# Side-chain substitutions in a minibinder for SsrA-binding protein

The starting design is a helical minibinder of 93 residues, modelled with its second and third helices against SsrA-binding protein from Pseudomonadota. All structures and binding effects described here are computed, not measured.

Target sequence: MAIANNKKAFHDFFIEDRIEAGLVLEGWEVKAIRAARVQLKESYIYWKKDAFYLVGCHITALPTASTHIKPDAVRPRKLLLNQSEINKLIGKTERAGYTIVPLDLHFSRGKIKMEIGLAKGKKQHDKRQSMKEADWKREKQRLIKHTR

Starting binder sequence: MNKEELKELLEEFKEMLKEAEEAEKKGEEGLTKAELIRLAQRYLIRVGRALGVEDYDDFYDEIFRAMFEALRKGNLKEALKKIIEVLERALKQ

Predicted complex (target, then binder):
Amino acid sequence: MAIANNKKAFHDFFIEDRIEAGLVLEGWEVKAIRAARVQLKESYIYWKKDAFYLVGCHITALPTASTHIKPDAVRPRKLLLNQSEINKLIGKTERAGYTIVPLDLHFSRGKIKMEIGLAKGKKQHDKRQSMKEADWKREKQRLIKHTR
Amino acid sequence: MNKEELKELLEEFKEMLKEAEEAEKKGEEGLTKAELIRLAQRYLIRVGRALGVEDYDDFYDEIFRAMFEALRKGNLKEALKKIIEVLERALKQ
Repeated sequence: MAIANNKKAFHDFFIEDRIEAGLVLEGWEVKAIRAARVQLKESYIYWKKDAFYLVGCHITALPTASTHIKPDAVRPRKLLLNQSEINKLIGKTERAGYTIVPLDLHFSRGKIKMEIGLAKGKKQHDKRQSMKEADWKREKQRLIKHTR
Repeated sequence: MNKEELKELLEEFKEMLKEAEEAEKKGEEGLTKAELIRLAQRYLIRVGRALGVEDYDDFYDEIFRAMFEALRKGNLKEALKKIIEVLERALKQ
């Protein structure tokens, strides 16, 4: 059963593959998520050093949380993925034009897990004369390499 | 540090900055949120690998913060200027 859903991801993207990831969470975060005090809206997944991180996910501490520790509601949270999954995500992002999106938080065997998606945008069919078109297609750079 | 890759990245960011400036002058719409996410994910992976572990803490966090600010605020032009400055410093050391 899902704890939180990123409904906008399913609206904006075709989700072509899904991977379940663990998360490195502090105790107050686990309690807050179990109480559904979490928002996936405007959260992103990014690469840092040797792992993917969930960024911008707001988790609101419970009122009973210890006053001795100042919770950081928006701290980055490391995703737990095996090396094969990491290699797949990097390869798909770099070469195949996929975007990695958070889809949900859910319980799996009593642990909080995140489903992440390999996704492509739905509504990018028009021909724009913009930086995005030049950057994403990279046709100019491929042509330059071929003319060498 | 892979200097050849960093130089290639630097040129890619400079081209993106030029295109962003031209689009702004024409009043054209900037990148969508989905396009910014894809841009950030792709380039942060390449930058991190090119810098390597040894130089990571000195330069990667600055580039990450600039790119993350672009995602949150939509200020791609200013982020690109910052990223270019950081890469130029990395190549000079």

On binder helix 2, Gln41 hydrogen-bonds to the backbone of target Ile45 and Ile100, while the binder's own Ile45 rests against target Trp47, Ile90 and Glu94. On helix 3, Phe64 and Phe68 cover target Tyr46, Tyr44 and Val55. Binder Lys33, Arg49 and Asp61 form salt bridges with target Glu42, Glu94 and Lys48, respectively.

Every substitution is made in the working design, meaning the best binder so far.

## E19M + R38A

Binder Glu19 has no steady partner, while Arg38 lies against target Gly97 and hydrogen-bonds to its backbone. Does E19M + R38A weaken or strengthen the grip?

Neither: the predicted grip is essentially unchanged, and the starting design stays. In a shifted pose, Met19 meets target Trp136 and Glu139, while Ala38 only grazes Thr99. The new packing may offset the lost contacts.

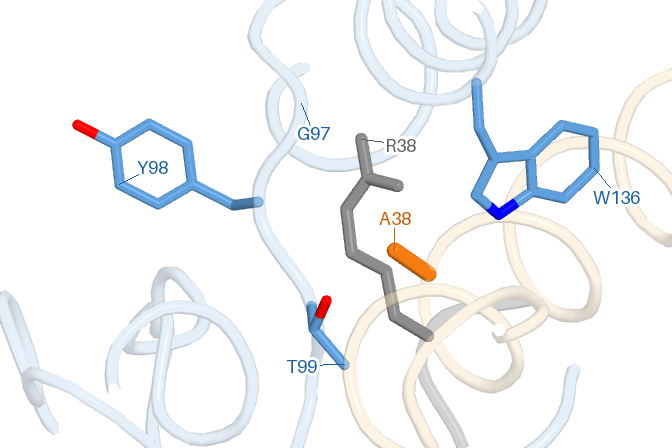
R38A near target Gly97, Tyr98, Thr99 and Trp136, with the old side chain in gray, the new one in orange and target residues in blue. Only one of the repeated predictions is pictured each time, with dashes for its possible hydrogen bonds; only those that persist from model to model count as bonds in the text.

## E19I + I45V + L71V

Binder Glu19 lacks a stable contact, Ile45 sits against target Trp47, Ile90 and Glu94, and Leu71 brushes target Tyr44. Is the E19I + I45V + L71V version a better binder?

No, it is predicted to be poorer and is set aside. It cannot be placed reliably on the target. Shortening Ile45 may loosen the packing, but the three effects cannot be separated.

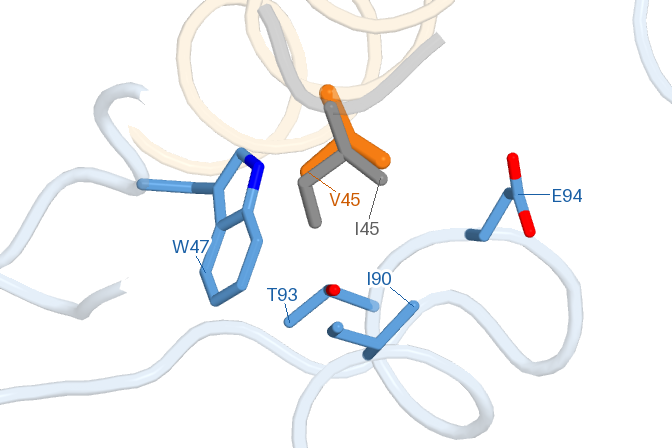
I45V with target Trp47, Ile90, Thr93 and Glu94.

## R38H

Here only Arg38, the helix 2 residue touching target Gly97, changes. Would the R38H design bind better or worse?

Better, by prediction, and it becomes the working design. The pose shifts, and His38 stays against Gly97 while hydrogen-bonding to the backbone of target Tyr98. A compact polar ring may fit this stretch of backbone better than a long, flexible arginine, while offering a bond that alanine cannot.

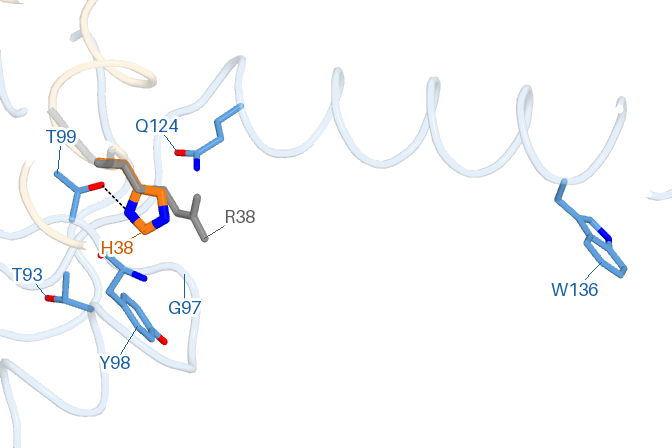
R38H among target Thr93, Gly97, Tyr98 and Thr99.

## R42K + R72K

Binder Arg42 leans on target Glu94, whereas Arg72, on helix 3, has no lasting contact. What verdict would you give R42K + R72K?

Favorable: predicted binding goes up, and both substitutions carry forward. Lys42 hydrogen-bonds to the backbone of target His146 and Arg148, while Lys72 remains unengaged. Binder Glu15, Glu19 and Glu28 also gain contacts with target Lys145, Leu143 and Glu139, respectively. Since charge is conserved, the benefit probably reflects a better fit to the target's C-terminal helix.

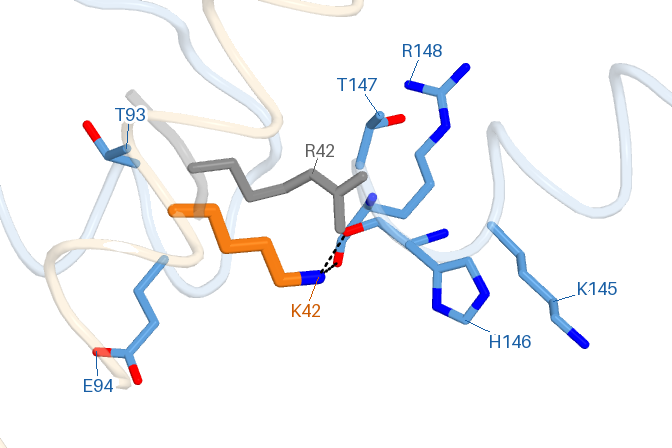
R42K with target Glu94, His146, Thr147 and Arg148.

## L31Y + K33Y + Q41Y

Binder Leu31, in a loop, touches target Leu143. Lys33 pairs with target Glu42, and Gln41 bonds to the backbone of target Ile45 and Ile100. Is binding lost with L31Y + K33Y + Q41Y?

Yes, predicted binding declines sharply, and the design is dropped. No dependable pose emerges. Three bulky rings may crowd the interface while removing a salt bridge and the glutamine's hydrogen bonds.

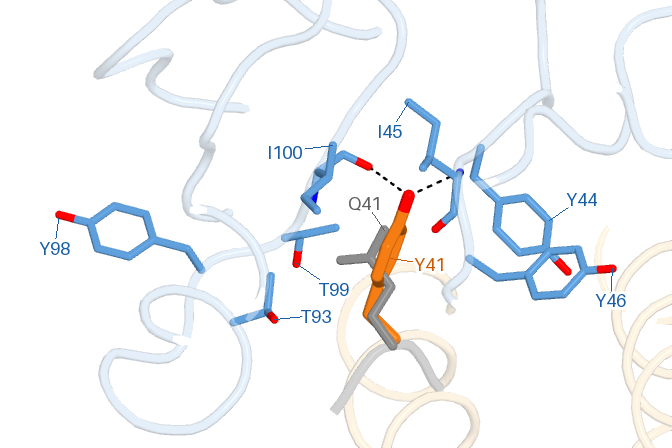
Q41Y with target Ile45, Tyr46, Thr99 and Ile100.

## K26A + Q41I

Binder Lys26, on helix 1, pairs with target Glu139 near the like-charged Arg142, and Gln41 bonds to the target's strand backbone. With K26A + Q41I, would the binder hold on more firmly?

No, it is expected to hold far less firmly, so the working design stands. The pose is uncertain. Isoleucine's side chain cannot make the hydrogen bonds of glutamine's amide, a plausible cause, although losing Lys26 may contribute.

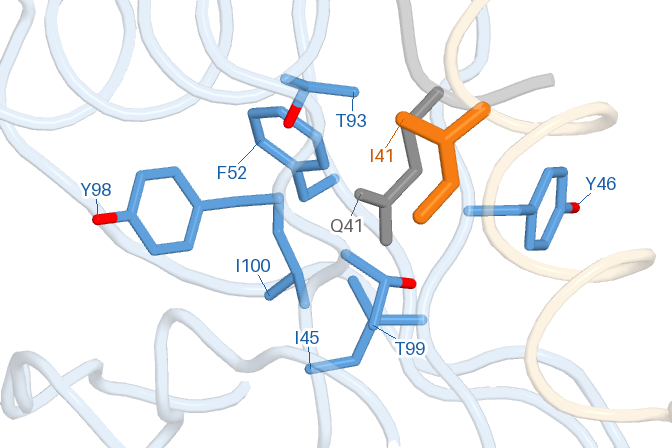
Q41I with target Ile45, Tyr46, Phe52 and Ile100.

## E28D + E29K

In the binder's first loop, Glu28 touches target Trp136 and the like-charged Glu139, while Glu29 has no regular partner. Does E28D + E29K loosen or tighten the grip?

Neither: the computed grip is about the same, and the pair is not kept. Asp28 still touches Trp136 and leaves a negative charge near Glu139, and Lys29 finds no partner, which may explain why so little changes.

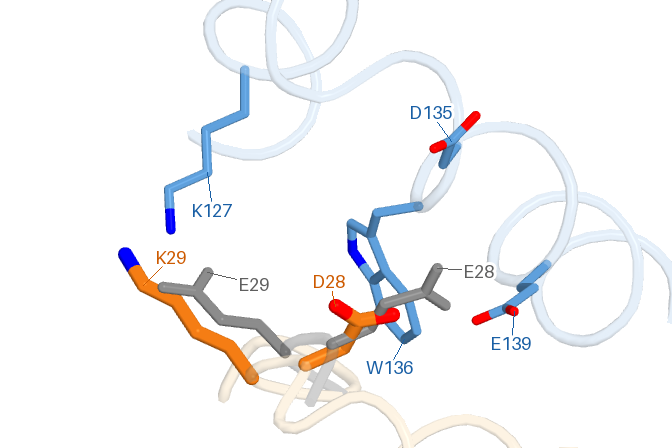
E28D and E29K near target Lys127, Asp135, Trp136 and Glu139.

## L44G

Binder Leu44, on helix 2, rests on target Tyr46. Is the L44G version a better binder than the working design?

No, they are predicted to be on par, and the working design is retained. Gly44 only skims target Tyr46 and Trp47, and binder Lys33 stops packing against target Tyr44. Glycine usually costs both packing and helix stability, so the even result suggests that this leucine contributes little.

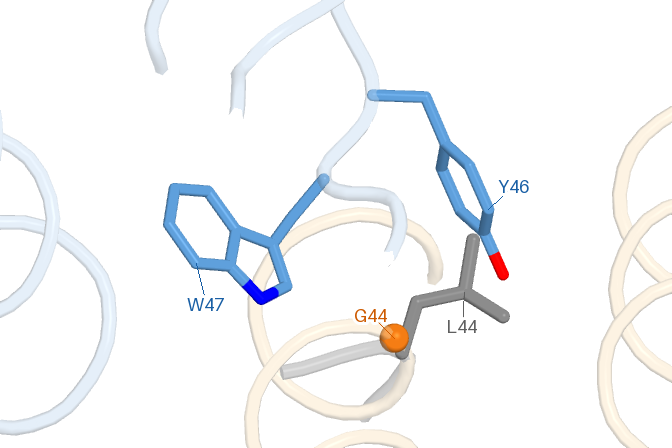
L44G beside target Tyr46 and Trp47.

## E22D + L39A + I45M

Binder Glu22 pairs with target Arg142, Leu39 lies against His146 and Thr147, and binder Ile45 meets Trp47, Ile90 and Thr93. Would E22D + L39A + I45M bind better or worse?

Far worse, according to the prediction, and it is discarded. Met45 additionally reaches target Phe52 and Glu94, but Asp22 and Ala39 disengage and the pose shifts. Binder helix 1 also loses contacts with target Arg142, Lys145 and His146. Loosening the hold on the C-terminal helix probably outweighs the added packing.

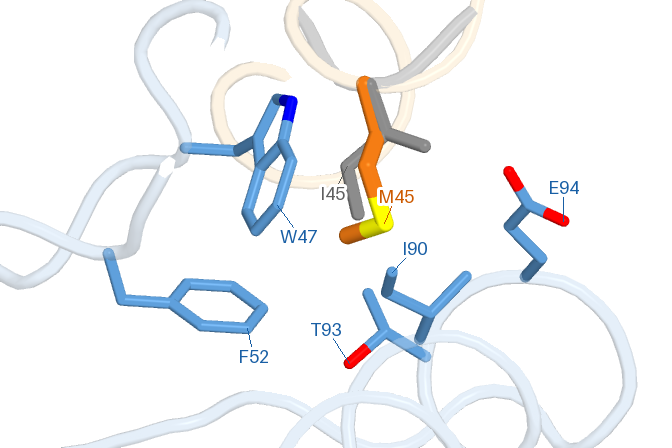
I45M with target Trp47, Phe52, Ile90, Thr93 and Glu94.

## H38Q + I45L

Binder His38 touches target Thr93, Gly97 and Thr147 and bonds to the backbone of Tyr98 and Thr147. Binder Ile45 occupies the patch around target Trp47. How would you judge H38Q + I45L?

Unfavorable: modelled binding goes down, and neither is kept. Gln38 bonds to the Gly97 and Thr147 backbone but gives up Tyr98 and Thr93, while Leu45 keeps its patch and adds Glu94. Losing the histidine ring may be the cost, though leucine's different shape could also matter.

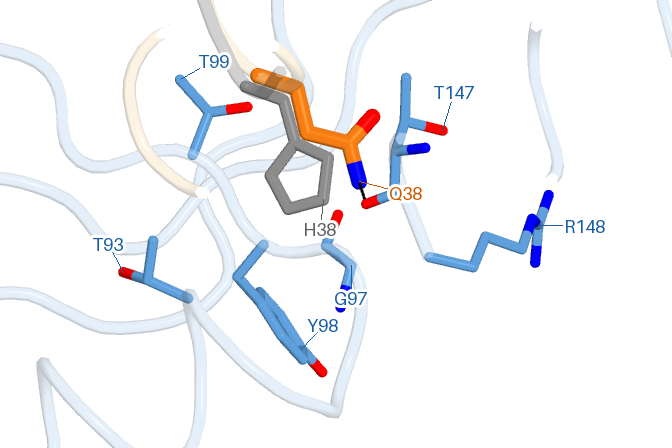
H38Q with target Thr93, Gly97, Tyr98 and Thr147.

## L44G + Y60E + L76I

Binder Leu44 touches target Tyr46. Tyr60, on helix 3, lies along target Lys48 and bonds to the Trp47 backbone, while Leu76, on helix 4, has no steady contact. Is binding lost with L44G + Y60E + L76I?

No, predicted binding improves, and all three enter the working design. Glu60 lies against target Lys48 and Lys49 and bonds to the Lys49 backbone, a bond that binder Tyr56 gives up. Binder Ile45 gains target Phe52, and Met67 gains Tyr46. An acid beside two lysines is a likely benefit, especially as L44G alone is neutral, but Y60E is not tested separately.

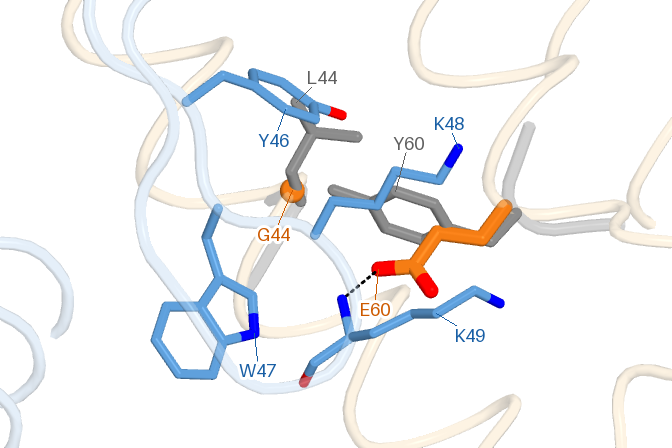
Y60E and L44G with target Tyr46, Trp47, Lys48 and Lys49.

## E19L + E29F

Binder Glu19 now rests against target Arg142 and Leu143, and Glu29 grazes Trp136. Would E19L + E29F give a firmer hold?

No, the predicted hold is less firm, and the pair is dropped. Leu19 keeps Leu143 but loses Arg142, while Phe29 makes a backbone hydrogen bond to Trp136. Removing an acid from beside this basic stretch of the target may account for the decline.

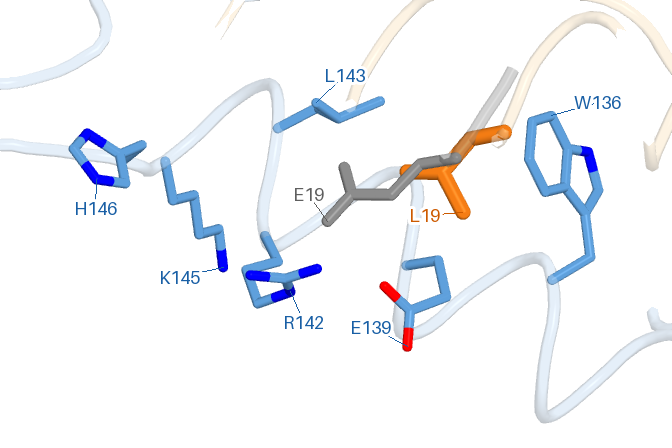
E19L near target Arg142, Leu143, Lys145 and His146.

## N75D

Binder Asn75 sits in a loop with no consistent target contact. Does N75D weaken or strengthen the grip?

Neither: the modelled grip is essentially unchanged, and Asn75 stays. Although the pose shifts, Asp75 is also unengaged, so its charge probably has little to act on.

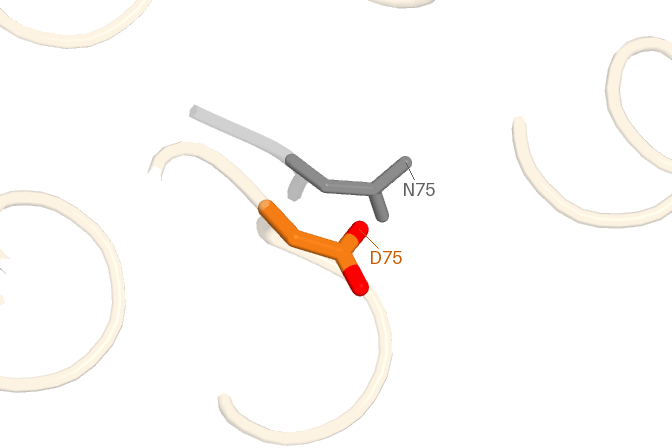
N75D, with no target residue close enough to be drawn.

## E35S + F64D

Binder Glu35 lightly touches target Lys140, Ile144 and Thr147, while Phe64 covers Tyr46, Val55 and Pro76. Is the E35S + F64D version a better binder?

No, the prediction puts it on par, and it is not adopted. In a shifted pose, Ser35 hydrogen-bonds to target Asp126, and Asp64 bonds to Tyr46 and pairs with Lys48. These polar gains may balance the loss of the ring and of binder Glu60's packing against the target lysines.

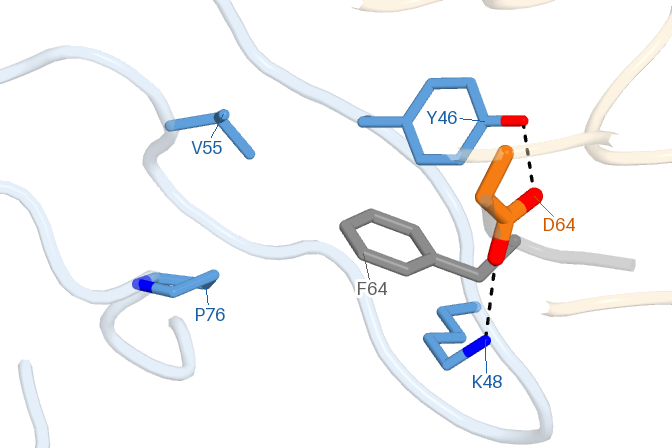
F64D with target Tyr46, Lys48, Val55 and Pro76.

## E29I + Q41Y

Binder Glu29 brushes target Trp136, and Gln41 bonds to the backbone of target Ile45 and Ile100. Would E29I + Q41Y bind better or worse?

It is predicted to bind far worse and is rejected. No reliable placement is found. Glu29 is peripheral, so the likelier cause is a large ring displacing glutamine's hydrogen-bonding amide, in line with the earlier Gln41 replacements.

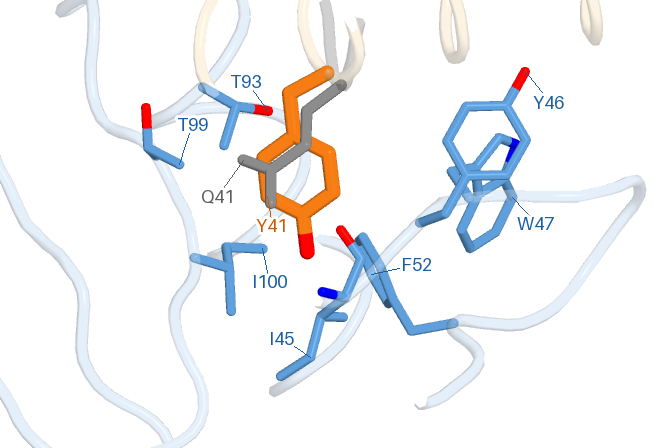
Q41Y with target Ile45, Trp47, Phe52 and Ile100.

## E12L + M16Y + G44W

On binder helix 1, Glu12 grazes target His146 and Met16 rests against it. Gly44 skims target Tyr46 and Trp47. What is your verdict on E12L + M16Y + G44W?

Strongly unfavorable: computed binding falls steeply, and the working design stays. With no trustworthy pose, contacts cannot explain the fall. Tyr16 or Trp44 may be too large for the available space.

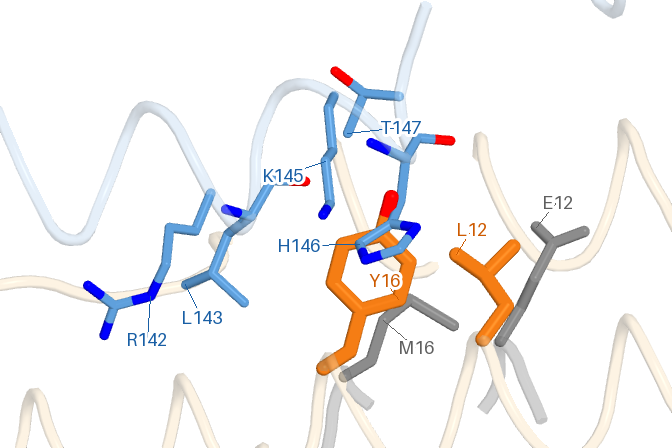
M16Y and E12L, laid onto the earlier design's pose, near target Arg142, Lys145 and His146.

## I63V + M67F

On binder helix 3, Ile63 just reaches target Tyr46, and Met67 lies against it. Is binding lost with I63V + M67F?

No, predicted binding rises, and both are kept. Val63 remains marginal, while Phe67 sits against Tyr46. A rigid aromatic ring may suit that tyrosine better than flexible methionine, though the smaller valine could help make room.

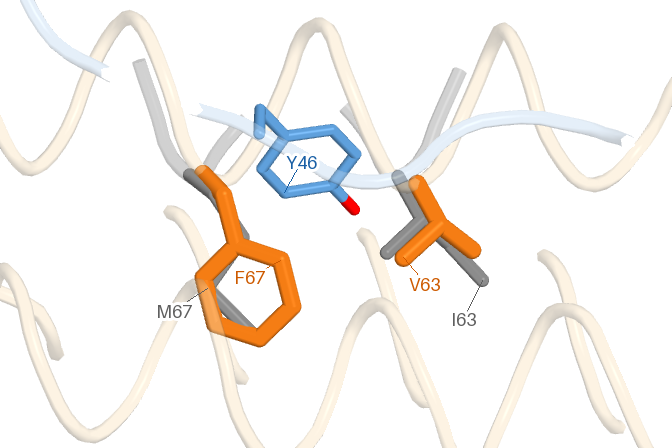
M67F and I63V beside target Tyr46.

## The resulting design and what the target wants

The best design overall carries R38H + R42K + L44G + Y60E + I63V + M67F + R72K + L76I. It is predicted to bind far better than the starting design, with a confidently modelled interface.

Its sequence: MNKEELKELLEEFKEMLKEAEEAEKKGEEGLTKAELIHLAQKYGIRVGRALGVEDYDDFEDEVFRAFFEALKKGNIKEALKKIIEVLERALKQ

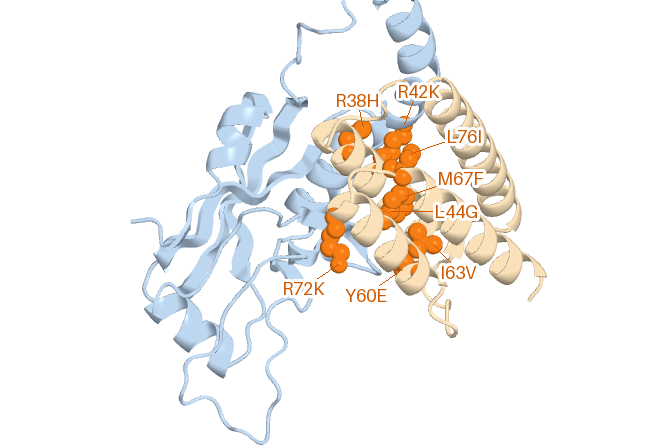
The whole final complex, with the target in pale blue, the binder in pale orange and side chains that differ from the start as orange spheres.

On binder helix 2, the predictions favor polar side chains that reach the target's backbone: glutamine at 41, histidine at 38 and probably lysine at 42, although its bonds are not seen in the final interface. Every design replacing Gln41 fares far worse, though always with other substitutions present. At binder position 45, isoleucine suits the patch of target Trp47, Phe52 and Ile90, and no design with valine, leucine or methionine there matches it.

On helix 3, the predictions favor aromatic residues at 67 and 68, against target Tyr46, Tyr44 and Val55, and acids at 60 and 61, beside Lys48 and Lys49. Binder position 64 appears to accept either a ring or a polar alternative. They also favor holding the target's C-terminal helix, with binder Glu15, Glu19 and Glu22 facing Arg142 and Lys145, and binder Met16 and Leu39 against His146.

The predictions argue against replacing Gln41, trimming the side chains that hold that helix, or adding several bulky rings to the interface at once. The loop substitutions tried at binder positions 28, 29 and 75 bring no predicted gain.